# Nanobody variants against a Paenibacillus permease

The target is a permease from Paenibacillus, possibly a single domain of it.

Target sequence: MKKIMKKLSFWLPLLSSFVCLYNLSGADDKNLLLFLTSPLLLWLNPQLTDLHYSMNSERAFQFILYGIHFFFWLITGFIIDWMFARYKSKNKI

Starting nanobody: EVQLVESGGGLVQPGGSLTLSCAASGFPFALFNMAWYRQAPGKKRELVAGVFVLGGTNYMDSVKGRFTISRDNAKNSVYLQMNSLRAEDTAVYYCAAAPLGYPEPDYWGQGTLVTVSS

The predicted pose of the binder on its target:
């Protein structure tokens, strides 16, 4: 099962986790790296600003951002891996 | 050093127009949401208009259709076009910058006075 370590569905969420841990450590001032490494977070900026205003917990808001970041890259990884698998199967015939 | 420098304030008659400008420096302007706030004497500071990084705008209800916010990332500037001015628009107007996903600004200008009076 060492094949999983060669898939983007493993590496992209792993790298996302490192970005989120960097942010959690306090090193990512004002979530700049977090937003810049996720097109979905950038696109949702107005809605996330409204959500932040309505929330009572800064920590809860921050973990929502991490969830969006991780899930975006996990799905992106699966889509790319699926596309490569289909391409390779088609060419082996 | 972060600076937000407002200009364009002054005395204007009711129904008149003014354009406020804010020149920004010392931070990555293109990556910040920008806004105009105002504060009349003895009143709380209030959001007038905002412009997000990707260009979306919002306005307080009393200024919709009269005020237009815009930004120019090449000039590191944000503008507020104020038309059909009323006496209740008299206030000190502040330029402000907020990080992505934050409703509260981190950076504030010193303010420019707008007086709407006969």

The site is mostly helical and includes target Leu32, Phe35 and much of the stretch from Leu42 to Tyr53, together with Lys30 in a loop. All complexes are computed models, and all outcomes are predictions rather than measurements. Numbering is sequential along each chain.

Each step mutates the reference, meaning the best nanobody so far, initially the starting design.

## CDR3 and target Asn45 and His52

Step 1 mutates glycine 101 to leucine, and the modelled interface deteriorates sharply. The Gly101 backbone hydrogen-bonds to target Asn45 and His52, whereas the variant cannot be placed reliably. Such a close approach probably leaves little room for a bulky side chain.

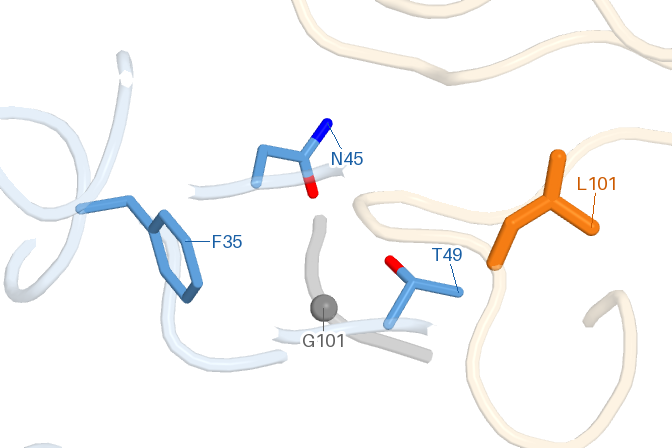
Glycine 101 to leucine, overlaid on the reference pose near target Phe35, Asn45 and Thr49, with the old residue gray, the new orange and the target blue. Here and below, any dashes link polar atoms that lie close in one sampled model; the discussion ignores those that don't recur across predictions.

Step 2 combines glycine 101 to leucine with aspartate 106 to tyrosine and is predicted to impair binding severely. Tyrosine cannot form the salt bridge that Asp106 makes with target Lys30. The pose is uncertain, but Leu101 alone already has that effect.

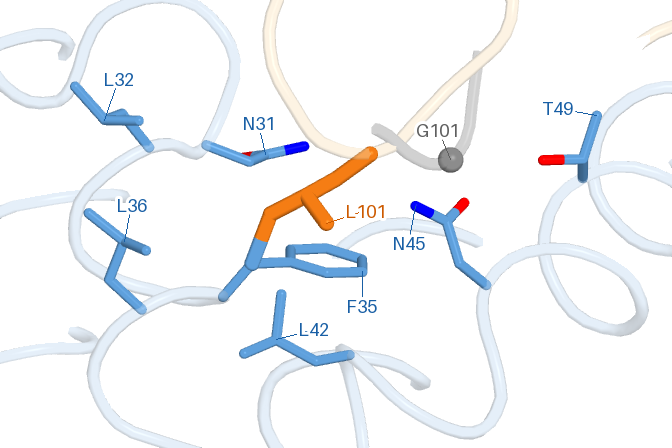
Glycine 101 to leucine, near target Phe35, Leu42 and Asn45.

## CDR1, CDR2 and target Leu32 and Pro46

With phenylalanine 52 to aspartate, in step 3, the modelled interface deteriorates greatly. Phe52 rests against target Pro46, a common pairing of aromatic and proline rings. Aspartate yields no dependable pose, plausibly because it lacks that broad nonpolar face.

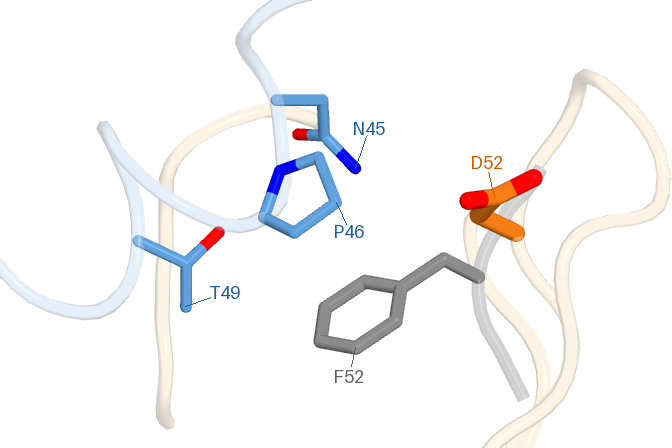
Phenylalanine 52 to aspartate, near target Asn45, Pro46 and Thr49.

Step 4, leucine 31 to tryptophan with phenylalanine 52 to serine, is predicted to impair binding strongly. Leu31 lies against target Leu32 and Leu36, so two nonpolar contacts change together. The variant's placement is unresolved, and the effects cannot be separated.

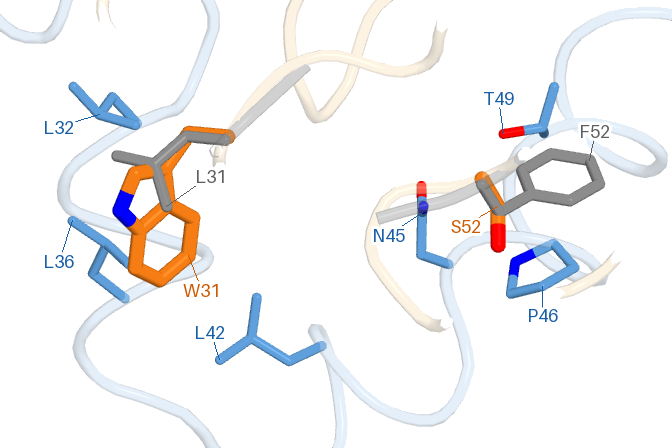
Leucine 31 to tryptophan and phenylalanine 52 to serine, overlaid on the reference pose near target Leu32 and Pro46.

Step 5 changes phenylalanine 52 to lysine, and the modelled interface deteriorates severely. No reliable complex emerges, suggesting that a long, flexible, charged chain cannot substitute for the ring against target Pro46.

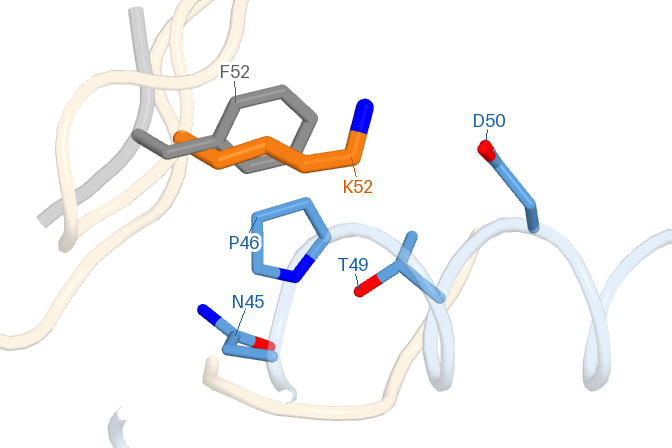
Phenylalanine 52 to lysine, near target Pro46 and Asp50.

In step 6, leucine 31 to glycine with asparagine 58 to arginine is predicted to improve binding. Asn58 has no steady partner, whereas Arg58 forms a salt bridge with target Asp50. Gly31 only grazes target Leu32, but binder Phe32 and Leu54 gain contacts with target Lys30 and Leu42, respectively. The charge pair may outweigh the lost leucine packing, although neither mutation is isolated. Both enter the reference.

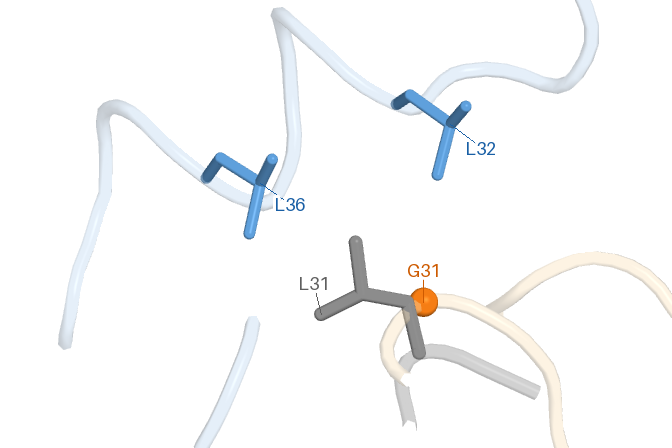
Leucine 31 to glycine, near target Leu32 and Leu36.

Step 7, phenylalanine 52 to valine, is predicted to impair binding greatly. The packing on target Pro46 gives way to an uncertain pose. Since valine is also nonpolar, the ring's size or shape probably matters.

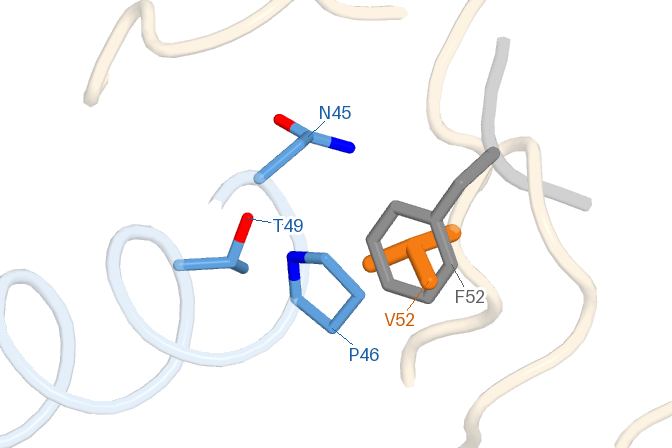
Phenylalanine 52 to valine, near target Pro46 and Thr49.

## CDR3 and the charged contacts

Step 8 pairs glycine 101 to tyrosine with aspartate 106 to glutamate, and the modelled interface deteriorates sharply. No trustworthy pose remains. Glutamate keeps the charge that complements target Lys30, so crowding by Tyr101 near target Asn45 and His52 is the likelier, though unproven, cause.

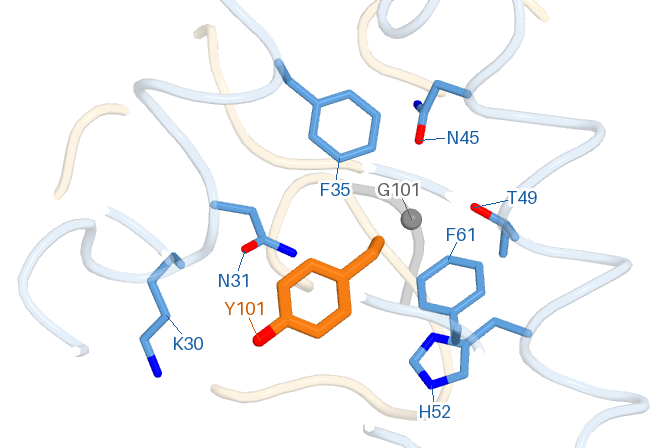
Glycine 101 to tyrosine, overlaid on the reference pose near target Asn45 and His52.

Arginine 58 to asparagine with glycine 101 to alanine, in step 9, is predicted to impair binding severely. Asn58 loses the salt bridge to target Asp50 and merely brushes target Pro46. Ala101 contacts target Phe35 and keeps the backbone hydrogen bond to target Asn45, but not that to His52. Either loss could contribute.

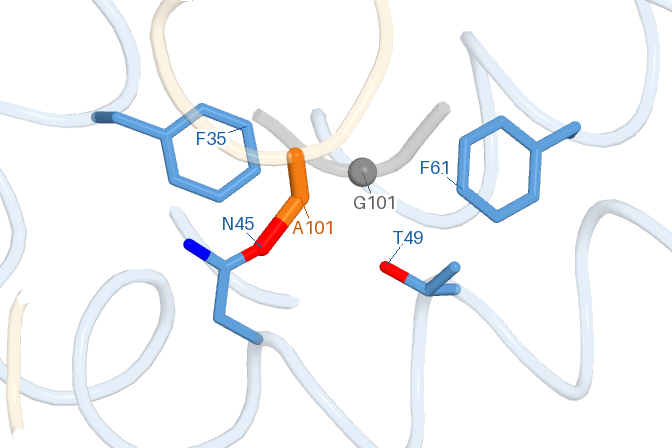
Glycine 101 to alanine, near target Phe35 and Asn45.

## CDR2 and target Leu42 to Pro46

Step 10 introduces valine 53 to asparagine and leucine 54 to valine, and the modelled interface improves. Val53 scarcely reaches the target, whereas Asn53 hydrogen-bonds to the target's Leu42 backbone and to Asn45, against which it also packs. Val54 contacts target Pro46 instead of Leu42, and binder Asn33 and Gly101 gain hydrogen bonds to target Thr49. An amide appears to suit these polar partners. Both mutations are carried forward.

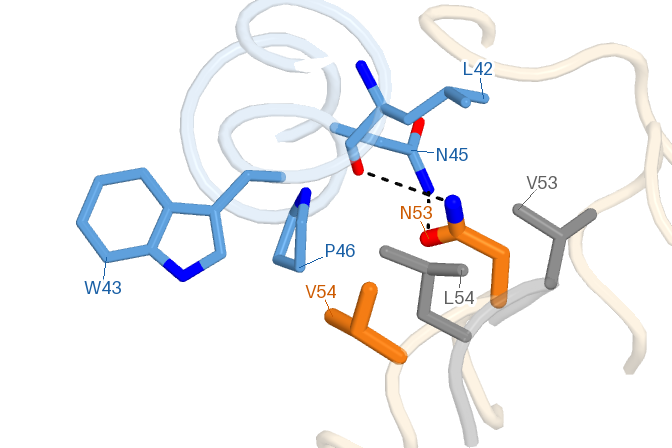
Valine 53 to asparagine and leucine 54 to valine, near target Leu42, Asn45 and Pro46.

## The loops facing target Lys30, Phe35 and His52

In step 11, glycine 31 to alanine with proline 99 to glutamate is predicted to impair binding strongly. Ala31 remains marginal to the interface, Glu99 packs against target Lys30 as proline does, and binder Tyr102 gains a hydrogen bond to target Gln62. These contacts do not explain the result; lost proline rigidity is one possibility.

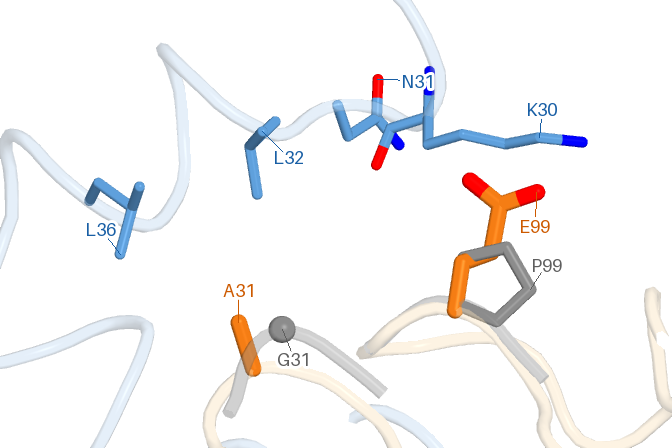
Glycine 31 to alanine and proline 99 to glutamate, near target Lys30 and Leu32.

After asparagine 33 to histidine and leucine 100 to histidine, in step 12, the modelled interface deteriorates greatly. In the reference, Asn33 hydrogen-bonds to target Asn45 and Thr49, while Leu100 lies against target Phe35 and Asn45. The variant has no settled pose, perhaps because imidazole rings fit this close arrangement poorly.

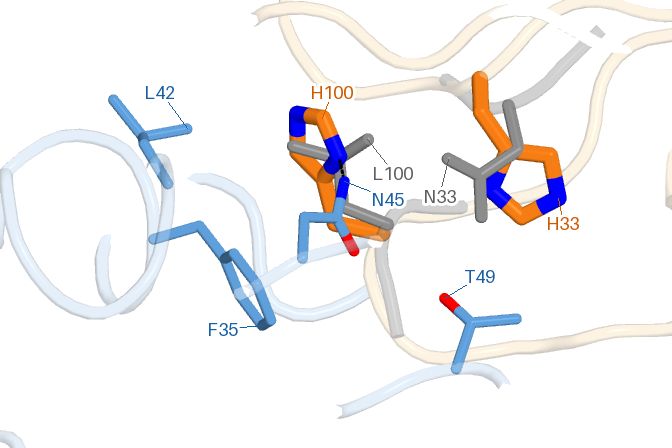
Asparagine 33 and leucine 100 to histidine, near target Phe35, Asn45 and Thr49.

Step 13, phenylalanine 52 to arginine with tyrosine 102 to tryptophan, is predicted to impair binding severely. Phe52 covers target Pro46 and Thr49, and Tyr102 meets target His52. The variant cannot be positioned reliably, which losing Phe52 could explain without any effect from tryptophan.

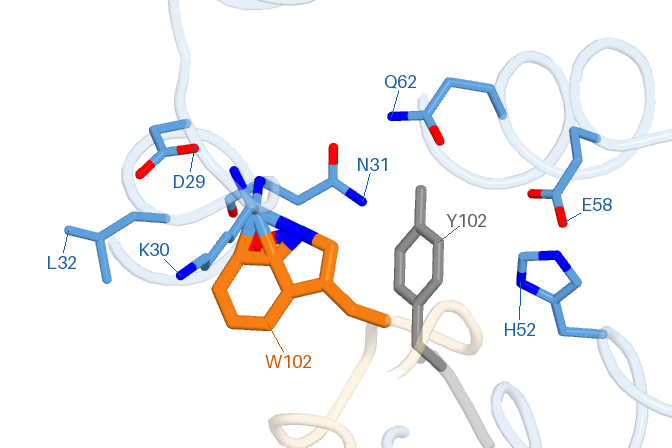
Tyrosine 102 to tryptophan, near target Lys30, His52 and Gln62.

Step 14 combines leucine 100 to methionine with proline 103 to serine, and the modelled interface deteriorates. Met100 additionally reaches target Leu42. Ser103 hydrogen-bonds to target His52 but gives up proline's packing there and on target Thr49. Although binder Tyr102 gains contacts, Asn53 and Val54 lose some, suggesting a cost to CDR2.

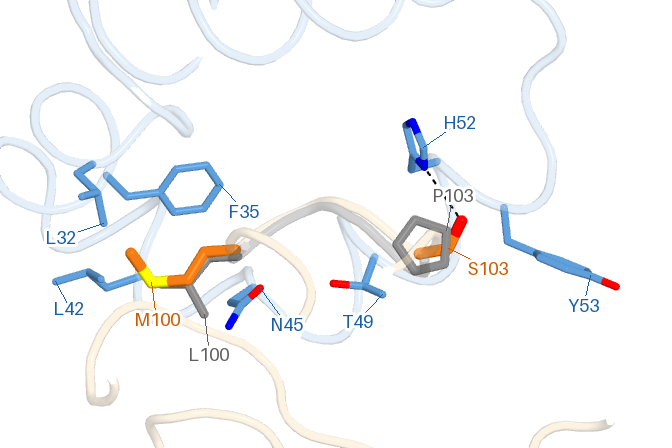
Leucine 100 to methionine and proline 103 to serine, near target Phe35, Leu42 and His52.

Leucine 100 to methionine alone, in step 15, is predicted to impair binding. Met100 keeps target Phe35 and Asn45 and adds Leu42. However, binder Asn53 loses its hydrogen bond to target Leu42 and its packing on Asn45, and binder Asn33 loses its bond to target Thr49. The longer side chain apparently disturbs its neighbours.

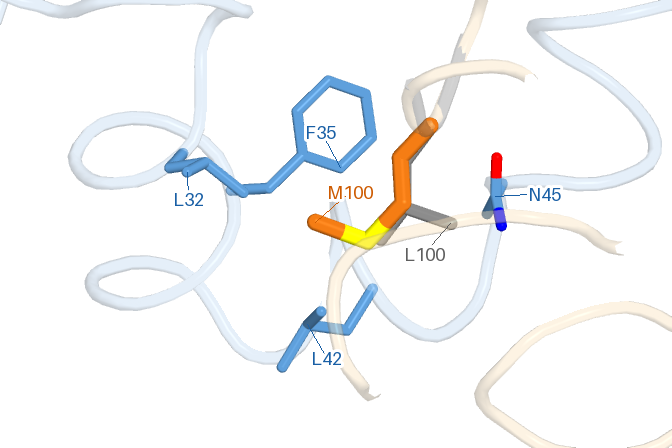
Leucine 100 to methionine, near target Phe35, Leu42 and Asn45.

## CDR2 packing and the salt bridges

With phenylalanine 52 to glutamine and aspartate 106 to glutamine, in step 16, the modelled interface deteriorates sharply. The ring on target Pro46 and the charge facing target Lys30 are both removed, and the pose becomes unreliable. Earlier steps suggest that the first loss would suffice.

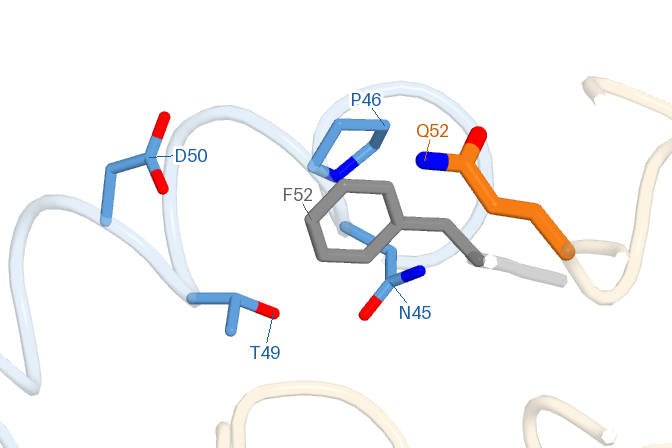
Phenylalanine 52 to glutamine, near target Pro46 and Thr49.

Step 17 mutates valine 54 to leucine, and the modelled interface improves. Val54 contacts target Pro46, whereas the longer leucine reaches target Trp43, whose indole probably offers more nonpolar surface. This variant becomes the reference. It differs from the step 6 design only by Asn53, which therefore also counts as favourable.

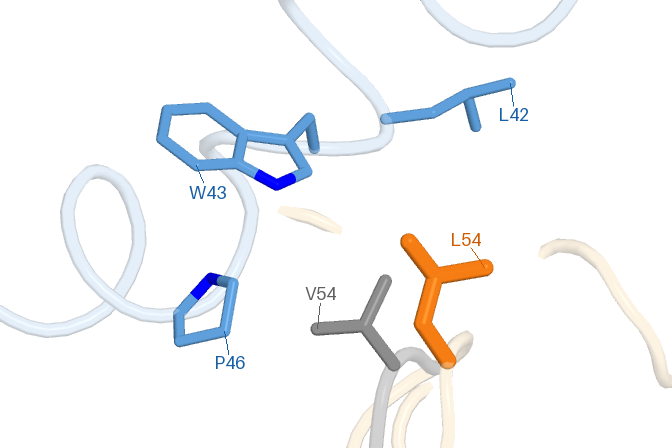
Valine 54 to leucine, near target Trp43 and Pro46.

In step 18, arginine 58 to lysine with proline 99 to glycine is predicted to impair binding. Lys58 preserves the salt bridge to target Asp50. Gly99 nearly loses contact with target Lys30, which binder Tyr102 now touches. A more flexible CDR3 or altered salt-bridge geometry could be responsible.

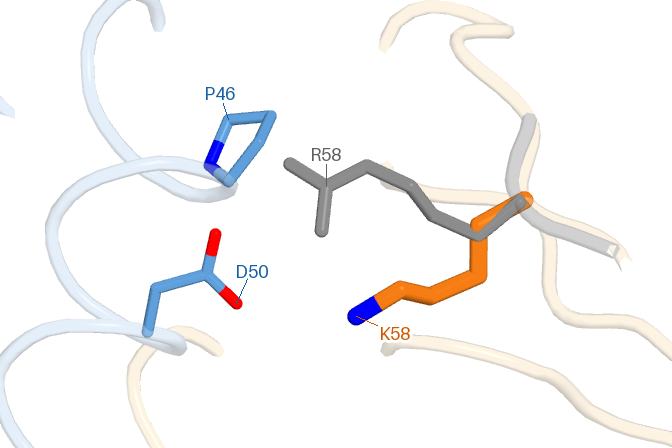
Arginine 58 to lysine, near target Pro46 and Asp50.

## The whole interface

The best design is that of step 17, carrying leucine 31 to glycine, valine 53 to asparagine and asparagine 58 to arginine. Its interface is modelled with confidence, and its predicted binding is far better than that of the start.

Final nanobody: EVQLVESGGGLVQPGGSLTLSCAASGFPFAGFNMAWYRQAPGKKRELVAGVFNLGGTRYMDSVKGRFTISRDNAKNSVYLQMNSLRAEDTAVYYCAAAPLGYPEPDYWGQGTLVTVSS

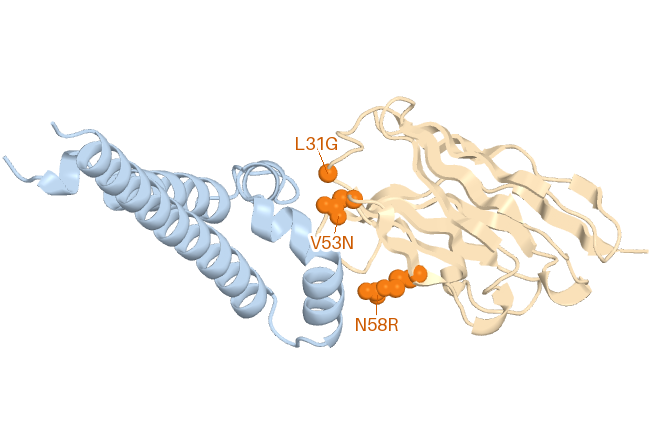
The final complex, with the target pale blue, the binder pale orange and side chains that differ from the start as orange spheres.

The predictions favor a binder that fits closely around target Asn45, Pro46 and Thr49. Gly101 brings its backbone within hydrogen-bonding distance, Phe52 supplies an aromatic face, and Asn33 and Asn53 provide compact amides. Leucine is preferred to valine at position 54, against target Trp43, and to methionine at position 100, against target Phe35.

Arg58 and Asp106 complement target Asp50 and Lys30, while binder Pro99 packs on target Lys30 and binder Tyr102 and Pro103 on target His52. These preferences, like those for Gly31 and Asn33, are less certain because those positions change only in combinations. The models argue against bulk at position 101, against small or charged replacements for Phe52, and against added contacts that cost neighbouring hydrogen bonds.